# Designing a minibinder against an S1C family serine protease

The target is an S1C family serine protease from Anaerotignum, possibly a single domain of it.

Target sequence: VAQDLLEDGTVTTPYIGIMGTSITSENVSLYKLPVGALIVEVTEGGPAAQAGIQAGDIITEFNGKTVMDMDSLSELVKETEIGQTVSVHIIRNGEKGMDLQLTIQDKNA

Starting minibinder: SEEEEEEEEEEKLAEIARLIRKLLELIKDYRRNGNSEAVRRFLRSLSKSQISSIIIHLIIKYRFENEDSDVKIAIRFLKAYLKSV

A model of the two together, with the target as the first chain:
Amino acid sequence: VAQDLLEDGTVTTPYIGIMGTSITSENVSLYKLPVGALIVEVTEGGPAAQAGIQAGDIITEFNGKTVMDMDSLSELVKETEIGQTVSVHIIRNGEKGMDLQLTIQDKNA
Amino acid sequence: SEEEEEEEEEEKLAEIARLIRKLLELIKDYRRNGNSEAVRRFLRSLSKSQISSIIIHLIIKYRFENEDSDVKIAIRFLKAYLKSV
Repeated sequence: VAQDLLEDGTVTTPYIGIMGTSITSENVSLYKLPVGALIVEVTEGGPAAQAGIQAGDIITEFNGKTVMDMDSLSELVKETEIGQTVSVHIIRNGEKGMDLQLTIQDKNA
Repeated sequence: SEEEEEEEEEEKLAEIARLIRKLLELIKDYRRNGNSEAVRRFLRSLSKSQISSIIIHLIIKYRFENEDSDVKIAIRFLKAYLKSV
């Protein structure tokens, strides 16, 4: 982090280009949904869009780690490097999960 | 008890349905007069849990019916609200 503020003044911010909401325990019970991050919007042309993520998908794993909510997803994204390709597990249509490959981009680029 | 749990779930689902009906009526008014203030005020009156439940319901239930203009506009307002909080 300290090195990100060095001489050229450039700070990189890993991002995946989504807006989402957390699936709470109440929603799990009411709608029979998995715990995770529900995708509400995908930035056109961003990492998630290129990976094939769509609105309505629920991210349950990111880079081999469990996603419990939007906060946990955000923390996992912060731990990545620009240009890194990670595996993302999603649940789509309440059915079989699928693994997608997503390449991290710089939000400030 | 099991009966109490079922009753609570039915009440929660009915409340979410009522909130969605109210939101869609406000969207119809917005479409007629261009005044978004009533919609924004209504959303601000809701808890975070209520907002999440509405979004989940609209996205999950209406995923393949996204041609509904009122629902699409409602989702647009909800997205804007999520960015503000």

All structures and outcomes here come from computational prediction, and none has been measured in an experiment.

## The binder's loop and flanking helices

The first variant combines R63->M and F64->M, and it is expected to be a weaker binder than the starting design. In the parent sequence, the binder's loop residue R63 rests against the target's G56, forms a salt bridge with D57 and hydrogen bonds to N93, although it also lies near the like charge of R92. Methionine, being neutral and largely nonpolar, keeps only the G56 contact. The binder's F64 just brushes the target's N93, and M64 makes no lasting contact. Lost polar pairing is a plausible cause, but the two edits cannot be separated. Neither is kept.

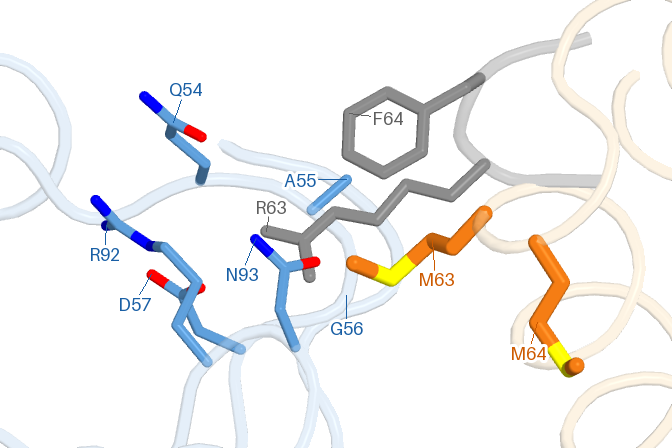
R63->M and F64->M near the target's G56, D57, R92 and N93, with old side chains in gray, new ones in orange and target residues in blue. Dashes in these pictures mark polar contacts in a single prediction; the discussion ignores those that don't recur across predictions.

With K79->R, in the binder's fourth helix, predicted binding is about the same. Lysine lies against the target's M19, V40 and E41. Arginine touches the same residues and adds a hydrogen bond to the backbone of V40. One long, positive side chain seems to serve much like another here, and the parent sequence keeps its lysine.

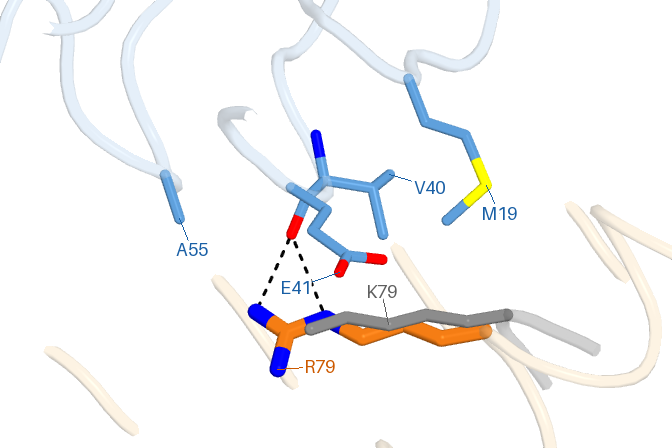
K79->R with the target's M19, V40 and E41.

The edit E9->M, in the first helix, also leaves the expected binding unchanged. Glutamate hydrogen bonds to the target's S29 and leans on L30, while methionine retains only the L30 contact. The hydrogen bond appears dispensable, perhaps because water can satisfy these groups equally well. The edit is not carried forward.

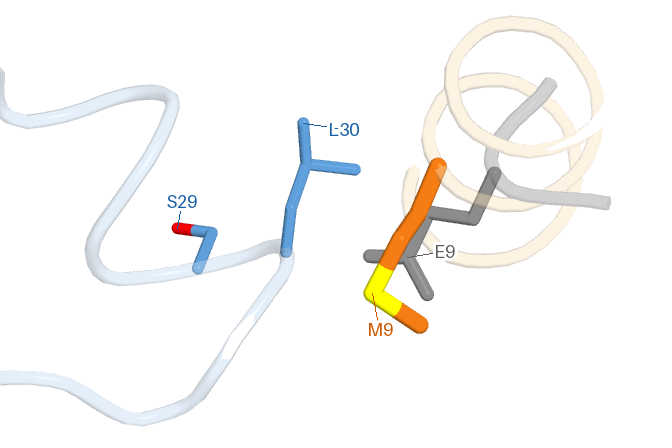
E9->M beside the target's S29 and L30.

The variant with K79->S is expected to be a much stronger binder. Where lysine lay across the target's M19, V40 and E41, the small serine only grazes M19 and E41. The new contacts appear further along the binder: L82 settles against the target's G20 and V40, and K83 leaves the target's M19 and forms a backbone-to-backbone hydrogen bond with G20. The binder's S52 meanwhile loses its hydrogen bond to the target's T21.

A reasonable inference is that a long side chain at 79, whether lysine or arginine, keeps the binder's tail from lying along the target's strand. A residue can make several contacts and still obstruct a better arrangement. This variant becomes the parent sequence.

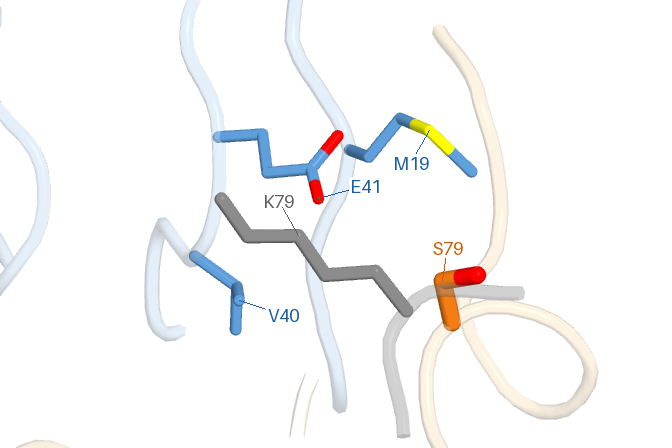
K79->S with the target's M19, V40 and E41.

## The C-terminal tail and the first helix

V85->L changes the binder's last residue, and the result is expected to be a much weaker binder. In the parent sequence, valine nestles among the target's I16, I18, M70, S74 and V77, and its backbone hydrogen bonds to those of G17 and I18. Leucine holds none of these contacts. The binder's L82 also comes away from the target's G20 and V40, and its S49 loses a hydrogen bond to the target's E26. New contacts from the binder's S52, I55 and K61 to the target's T21, V40 and Y31, respectively, do not make up the difference.

Valine is compact, branches close to the backbone and favors extended strands. Leucine is one carbon longer and branches further out, so it probably fits this largely hydrophobic pocket poorly and unseats the tail. V85 stays.

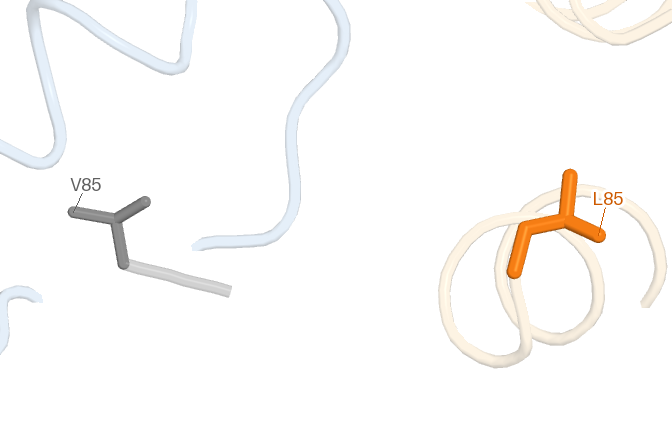
V85->L, with the old binder laid onto the new pose and no target residue close enough to be drawn.

Reversing a charge with K83->E makes little difference to predicted binding. Lysine forms a salt bridge with the target's D71, whereas glutamate puts a negative charge beside it. Both keep the backbone hydrogen bond to the target's G20 and the contact with M70. Elsewhere, the binder's S52 regains its bond to the target's T21, while the binder's R63 loses a bond to the target's A55 backbone and V85 loses touch with the target's M70. Position 83 seems to work mainly through its backbone. The edit is set aside.

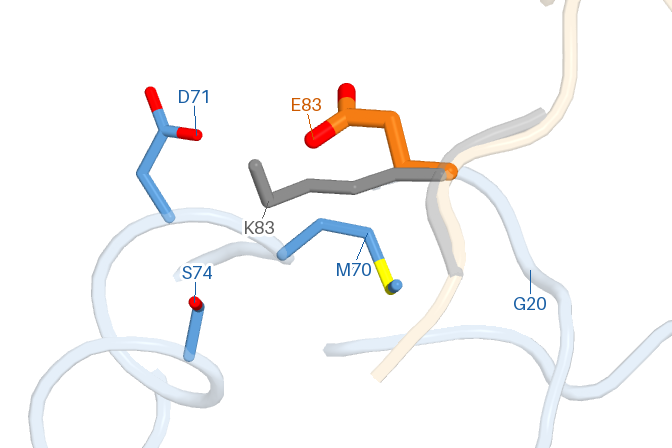
K83->E near the target's G20, M70 and D71.

L82->R is expected to give a weaker binder. Leucine, in the loop leading into the binder's terminal strand, covers the target's M19, G20 and V40. Arginine still reaches M19 and V40 and gains a salt bridge with E41, but it loses G20. Placing a long, charged group on this mostly nonpolar patch may cost more than the salt bridge returns. The parent sequence keeps L82.

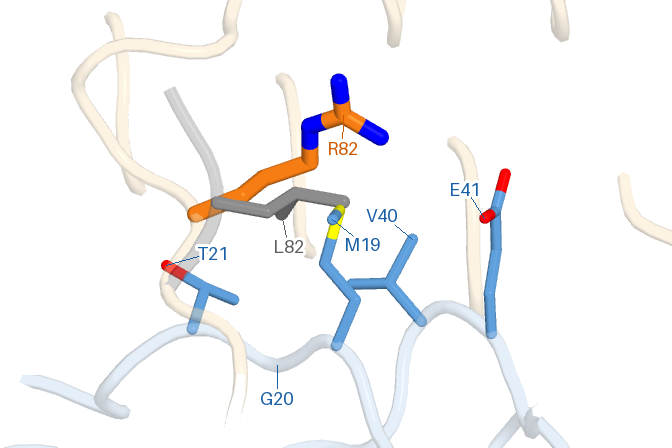
L82->R with the target's M19, G20, V40 and E41.

Together, E9->D and K83->H leave the variant level with the parent sequence in predicted binding. The shorter aspartate drops the hydrogen bond to the target's S29 but still touches L30. Histidine preserves the backbone bond to the target's G20 and the M70 contact, and it rests against D71 without a salt bridge. The binder's R63 again loses its bond to the target's A55 backbone. The result agrees with the earlier tolerance at both positions, and the pair is not adopted.

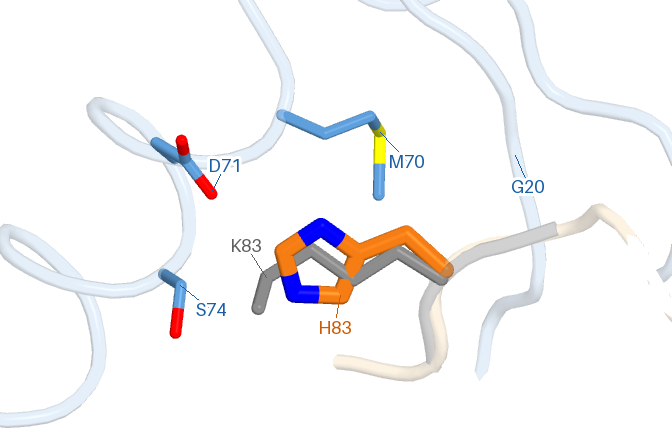
K83->H with the target's G20, M70, D71 and S74.

E9->A is likewise expected to bind about as well as the parent sequence. Alanine cannot hydrogen bond to the target's S29 and scarcely reaches L30. Since removing most of the side chain has so little effect, the binder's position 9 probably contributes little. E9 remains.

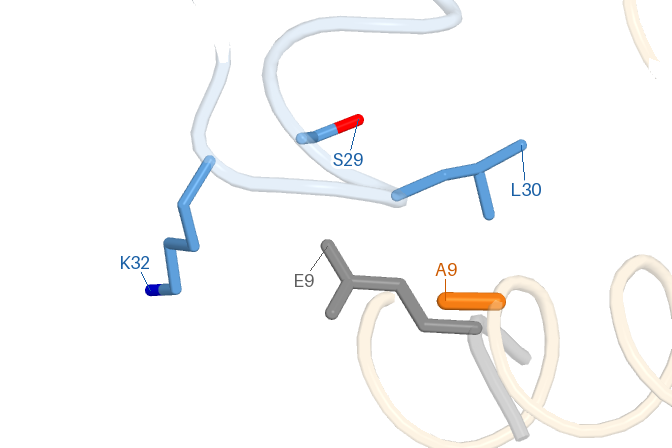
E9->A near the target's S29, L30 and K32.

For L82->A, the prediction is again no real change. Alanine gives up leucine's contact with the target's V40 but holds on to M19 and G20. Nearby, the binder's S79 gains a hydrogen bond to the target's E41, and its S84 comes against the target's M19, which may compensate. Compared with arginine, this suggests that staying nonpolar and close to the target's G20 matters more than bulk. The edit is not kept.

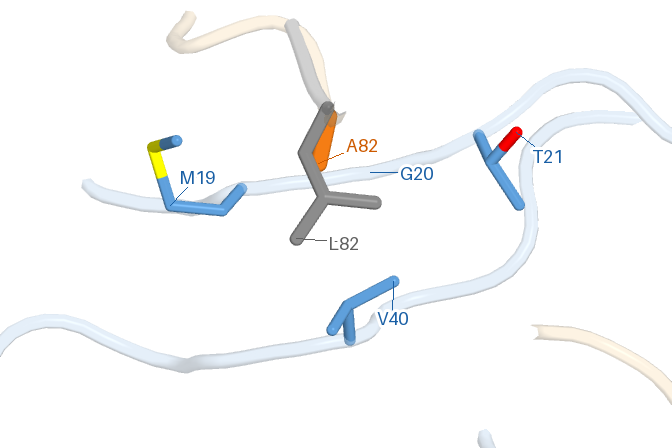
L82->A with the target's M19, G20 and V40.

## The third helix and its surroundings

A variant carrying I56->L and S79->E is expected to be a weaker binder. In the third helix, I56 fits among the target's I23, N27, Y31 and L38. Leucine, the same size but differently branched, misses I23, and the binder's neighboring H57 loses contact with the target's Y31. At 79, glutamate replaces serine's light touch with a longer side chain that presses on the target's E41, negative against negative. Poorer fit, charge repulsion or both could be responsible. Neither edit goes forward.

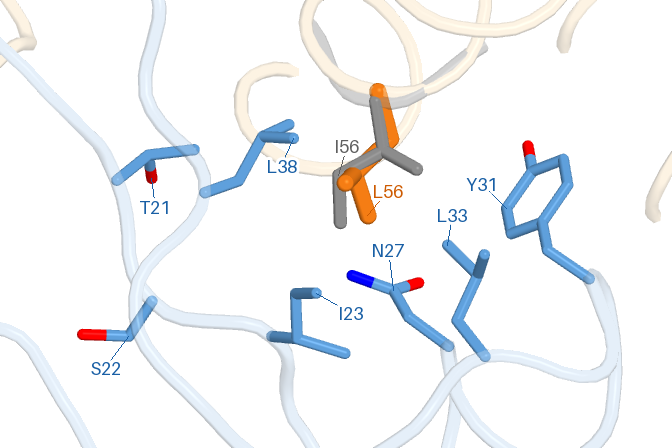
I56->L among the target's I23, N27, Y31 and L38.

Pairing E2->F with K83->H produces no clear shift in expected binding. The binder's position 2 stays out of regular contact with the target as either residue. H83 again keeps the backbone bond to the target's G20 and touches M70 and D71 without lysine's salt bridge, and the binder's R63 loses its bond to the target's A55 backbone. The tail's backbone pairing survives, and the parent sequence stands.

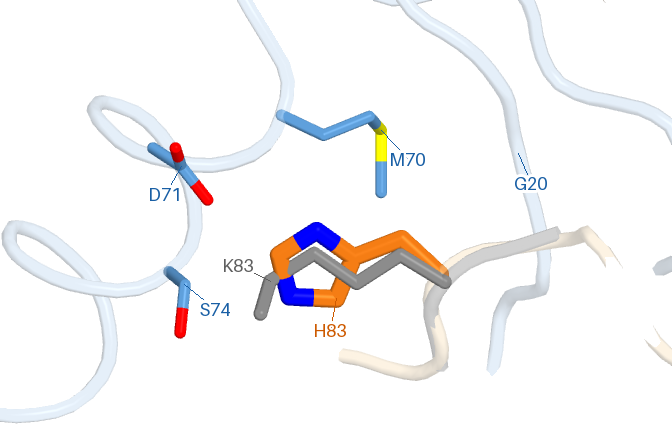
K83->H beside the target's G20, M70 and D71.

With K12->R, the variant is expected to be neither a stronger nor a weaker binder. In the current parent sequence, this first-helix lysine touches the target's L30. Arginine keeps that contact and also reaches E26, forming a salt bridge. Surface charge pairs compete with water and often yield little net gain, which may be the case here. K12 is retained.

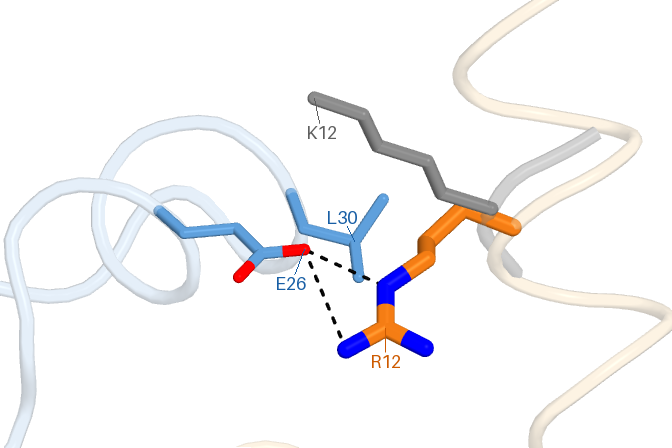
K12->R with the target's E26 and L30.

The combination of S52->N and K83->H is expected to be a stronger binder. Serine, in the third helix, only skims the target's T21, S22 and N27. Asparagine reaches further, and its amide can both donate and accept hydrogen bonds: it bonds to T21, N27 and the backbone of S22. H83 maintains the backbone bond to the target's G20 and the M70 contact, without the D71 salt bridge.

The new polar network is an appealing explanation, since earlier variants containing H83 show no gain. However, S52->N is never tested alone, so the improvement belongs to the pair. Both edits enter the parent sequence.

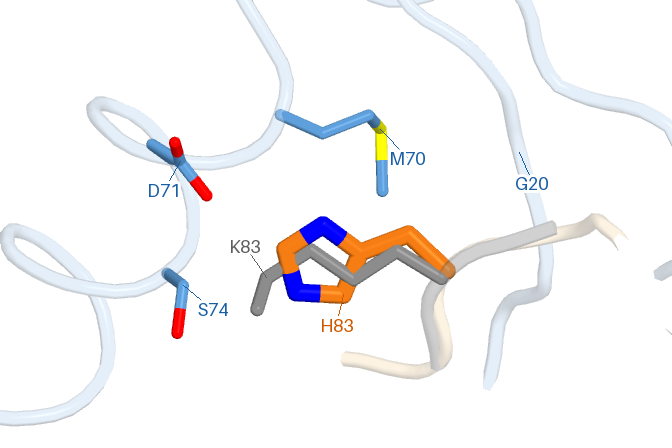
K83->H shown with the target's G20, M70, D71 and S74.

On its own, E2->F leaves predicted binding where it is. Neither glutamate nor phenylalanine engages the target from this end of the first helix, so the aromatic ring has no target surface to bury itself against. The edit is dropped.

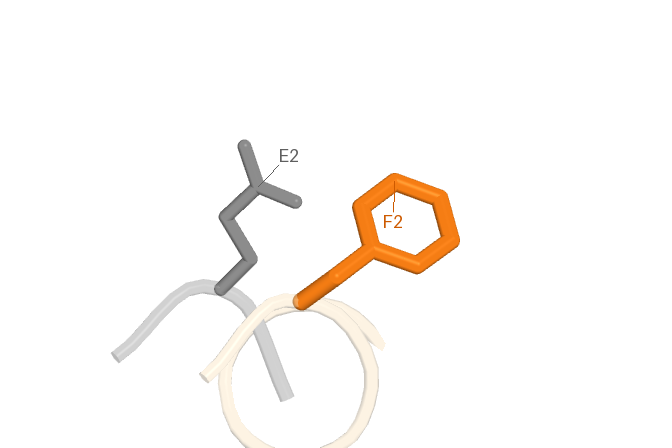
E2->F, with no target residue close enough to be drawn.

I55->E and I60->M, both in the third helix, are expected to make a much weaker binder. I55 lies lightly against the target's T21 and V40, whereas glutamate contacts and hydrogen bonds to T21. I60 touches the target's L33, and methionine extends to L38 as well. These added contacts do not explain the loss. Burying a charge near a nonpolar surface could be costly, as could trading a rigid side chain for a flexible one, but the variant does not distinguish them. Both isoleucines stay.

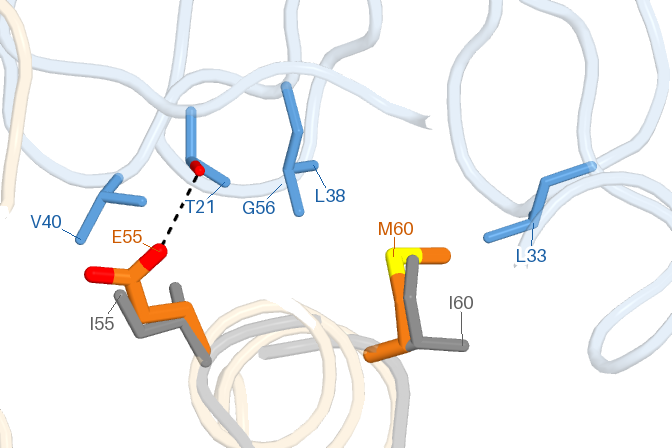
I55->E and I60->M with the target's T21, L33, L38 and V40.

The variant with L13->Q and N52->E is expected to be a weaker binder. L13, in the first helix, lies against the target's L30 and Y31, and the polar glutamine keeps only L30. Glutamate at 52 cannot donate hydrogen bonds as asparagine does, and it merely grazes the target's T21, S22 and N27. The binder also loses K12's salt bridge to the target's E26 and H57's hydrogen bond to the target's Y31, although the backbone of its S53 gains a bond to that tyrosine. Either edit could account for the decline, and neither is kept.

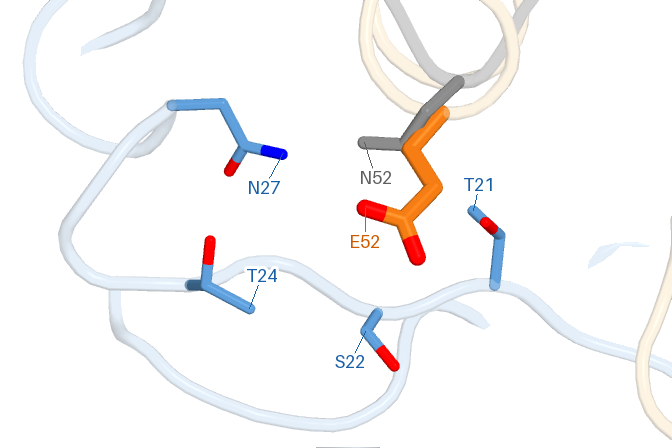
N52->E near the target's T21, S22, T24 and N27.

## The interface as a whole

The best design carries S52->N, K79->S and K83->H. It is expected to be a much stronger binder than the starting design, and its interface is predicted with confidence.

Final sequence: SEEEEEEEEEEKLAEIARLIRKLLELIKDYRRNGNSEAVRRFLRSLSKSQINSIIIHLIIKYRFENEDSDVKIAIRFLSAYLHSV

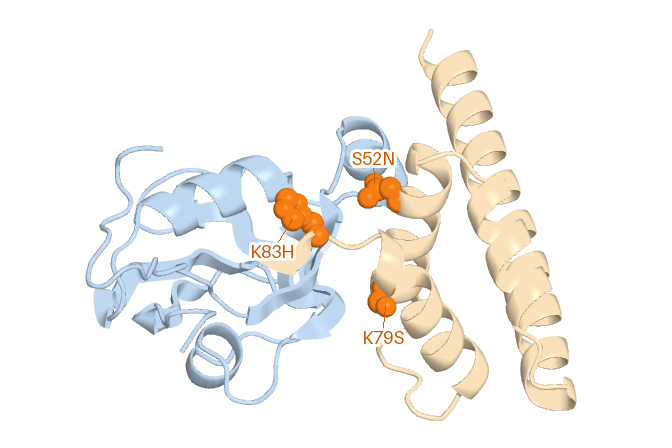
The whole final complex, with the target in pale blue, the binder in pale orange and the side chains that differ from the start as orange spheres.

The predictions favor a binder whose tail pairs with the target's strand, backbone to backbone, at G17, I18 and G20. That tail ends in V85, seated among the target's I16, I18, M70, S74 and V77, where even leucine is disfavored. On the binder, position 79 does best as a small serine, position 82 accepts nonpolar leucine or alanine, and position 83 tolerates lysine, glutamate or histidine.

The third helix supplies the other main surface. The predictions favor keeping the binder's I55, I56, I59 and I60 along the target's patch of I23, Y31, L33, L38 and V40, with N52 hydrogen bonding to the target's T21, S22 and N27. The binder's L13 and H57 meet the target's Y31, and R63 bonds to the target's A55 backbone. Support for these choices comes from modelled contacts and paired edits, so it is less certain for any one residue.

The changes to avoid, by these predictions, are long charged side chains at the binder's 79 and 82, leucine at 85 and, more tentatively, glutamate at 52 or 55. The edits tried at the binder's 2, 9 and 12 make little difference, and an added salt bridge or hydrogen bond does not by itself promise stronger predicted binding.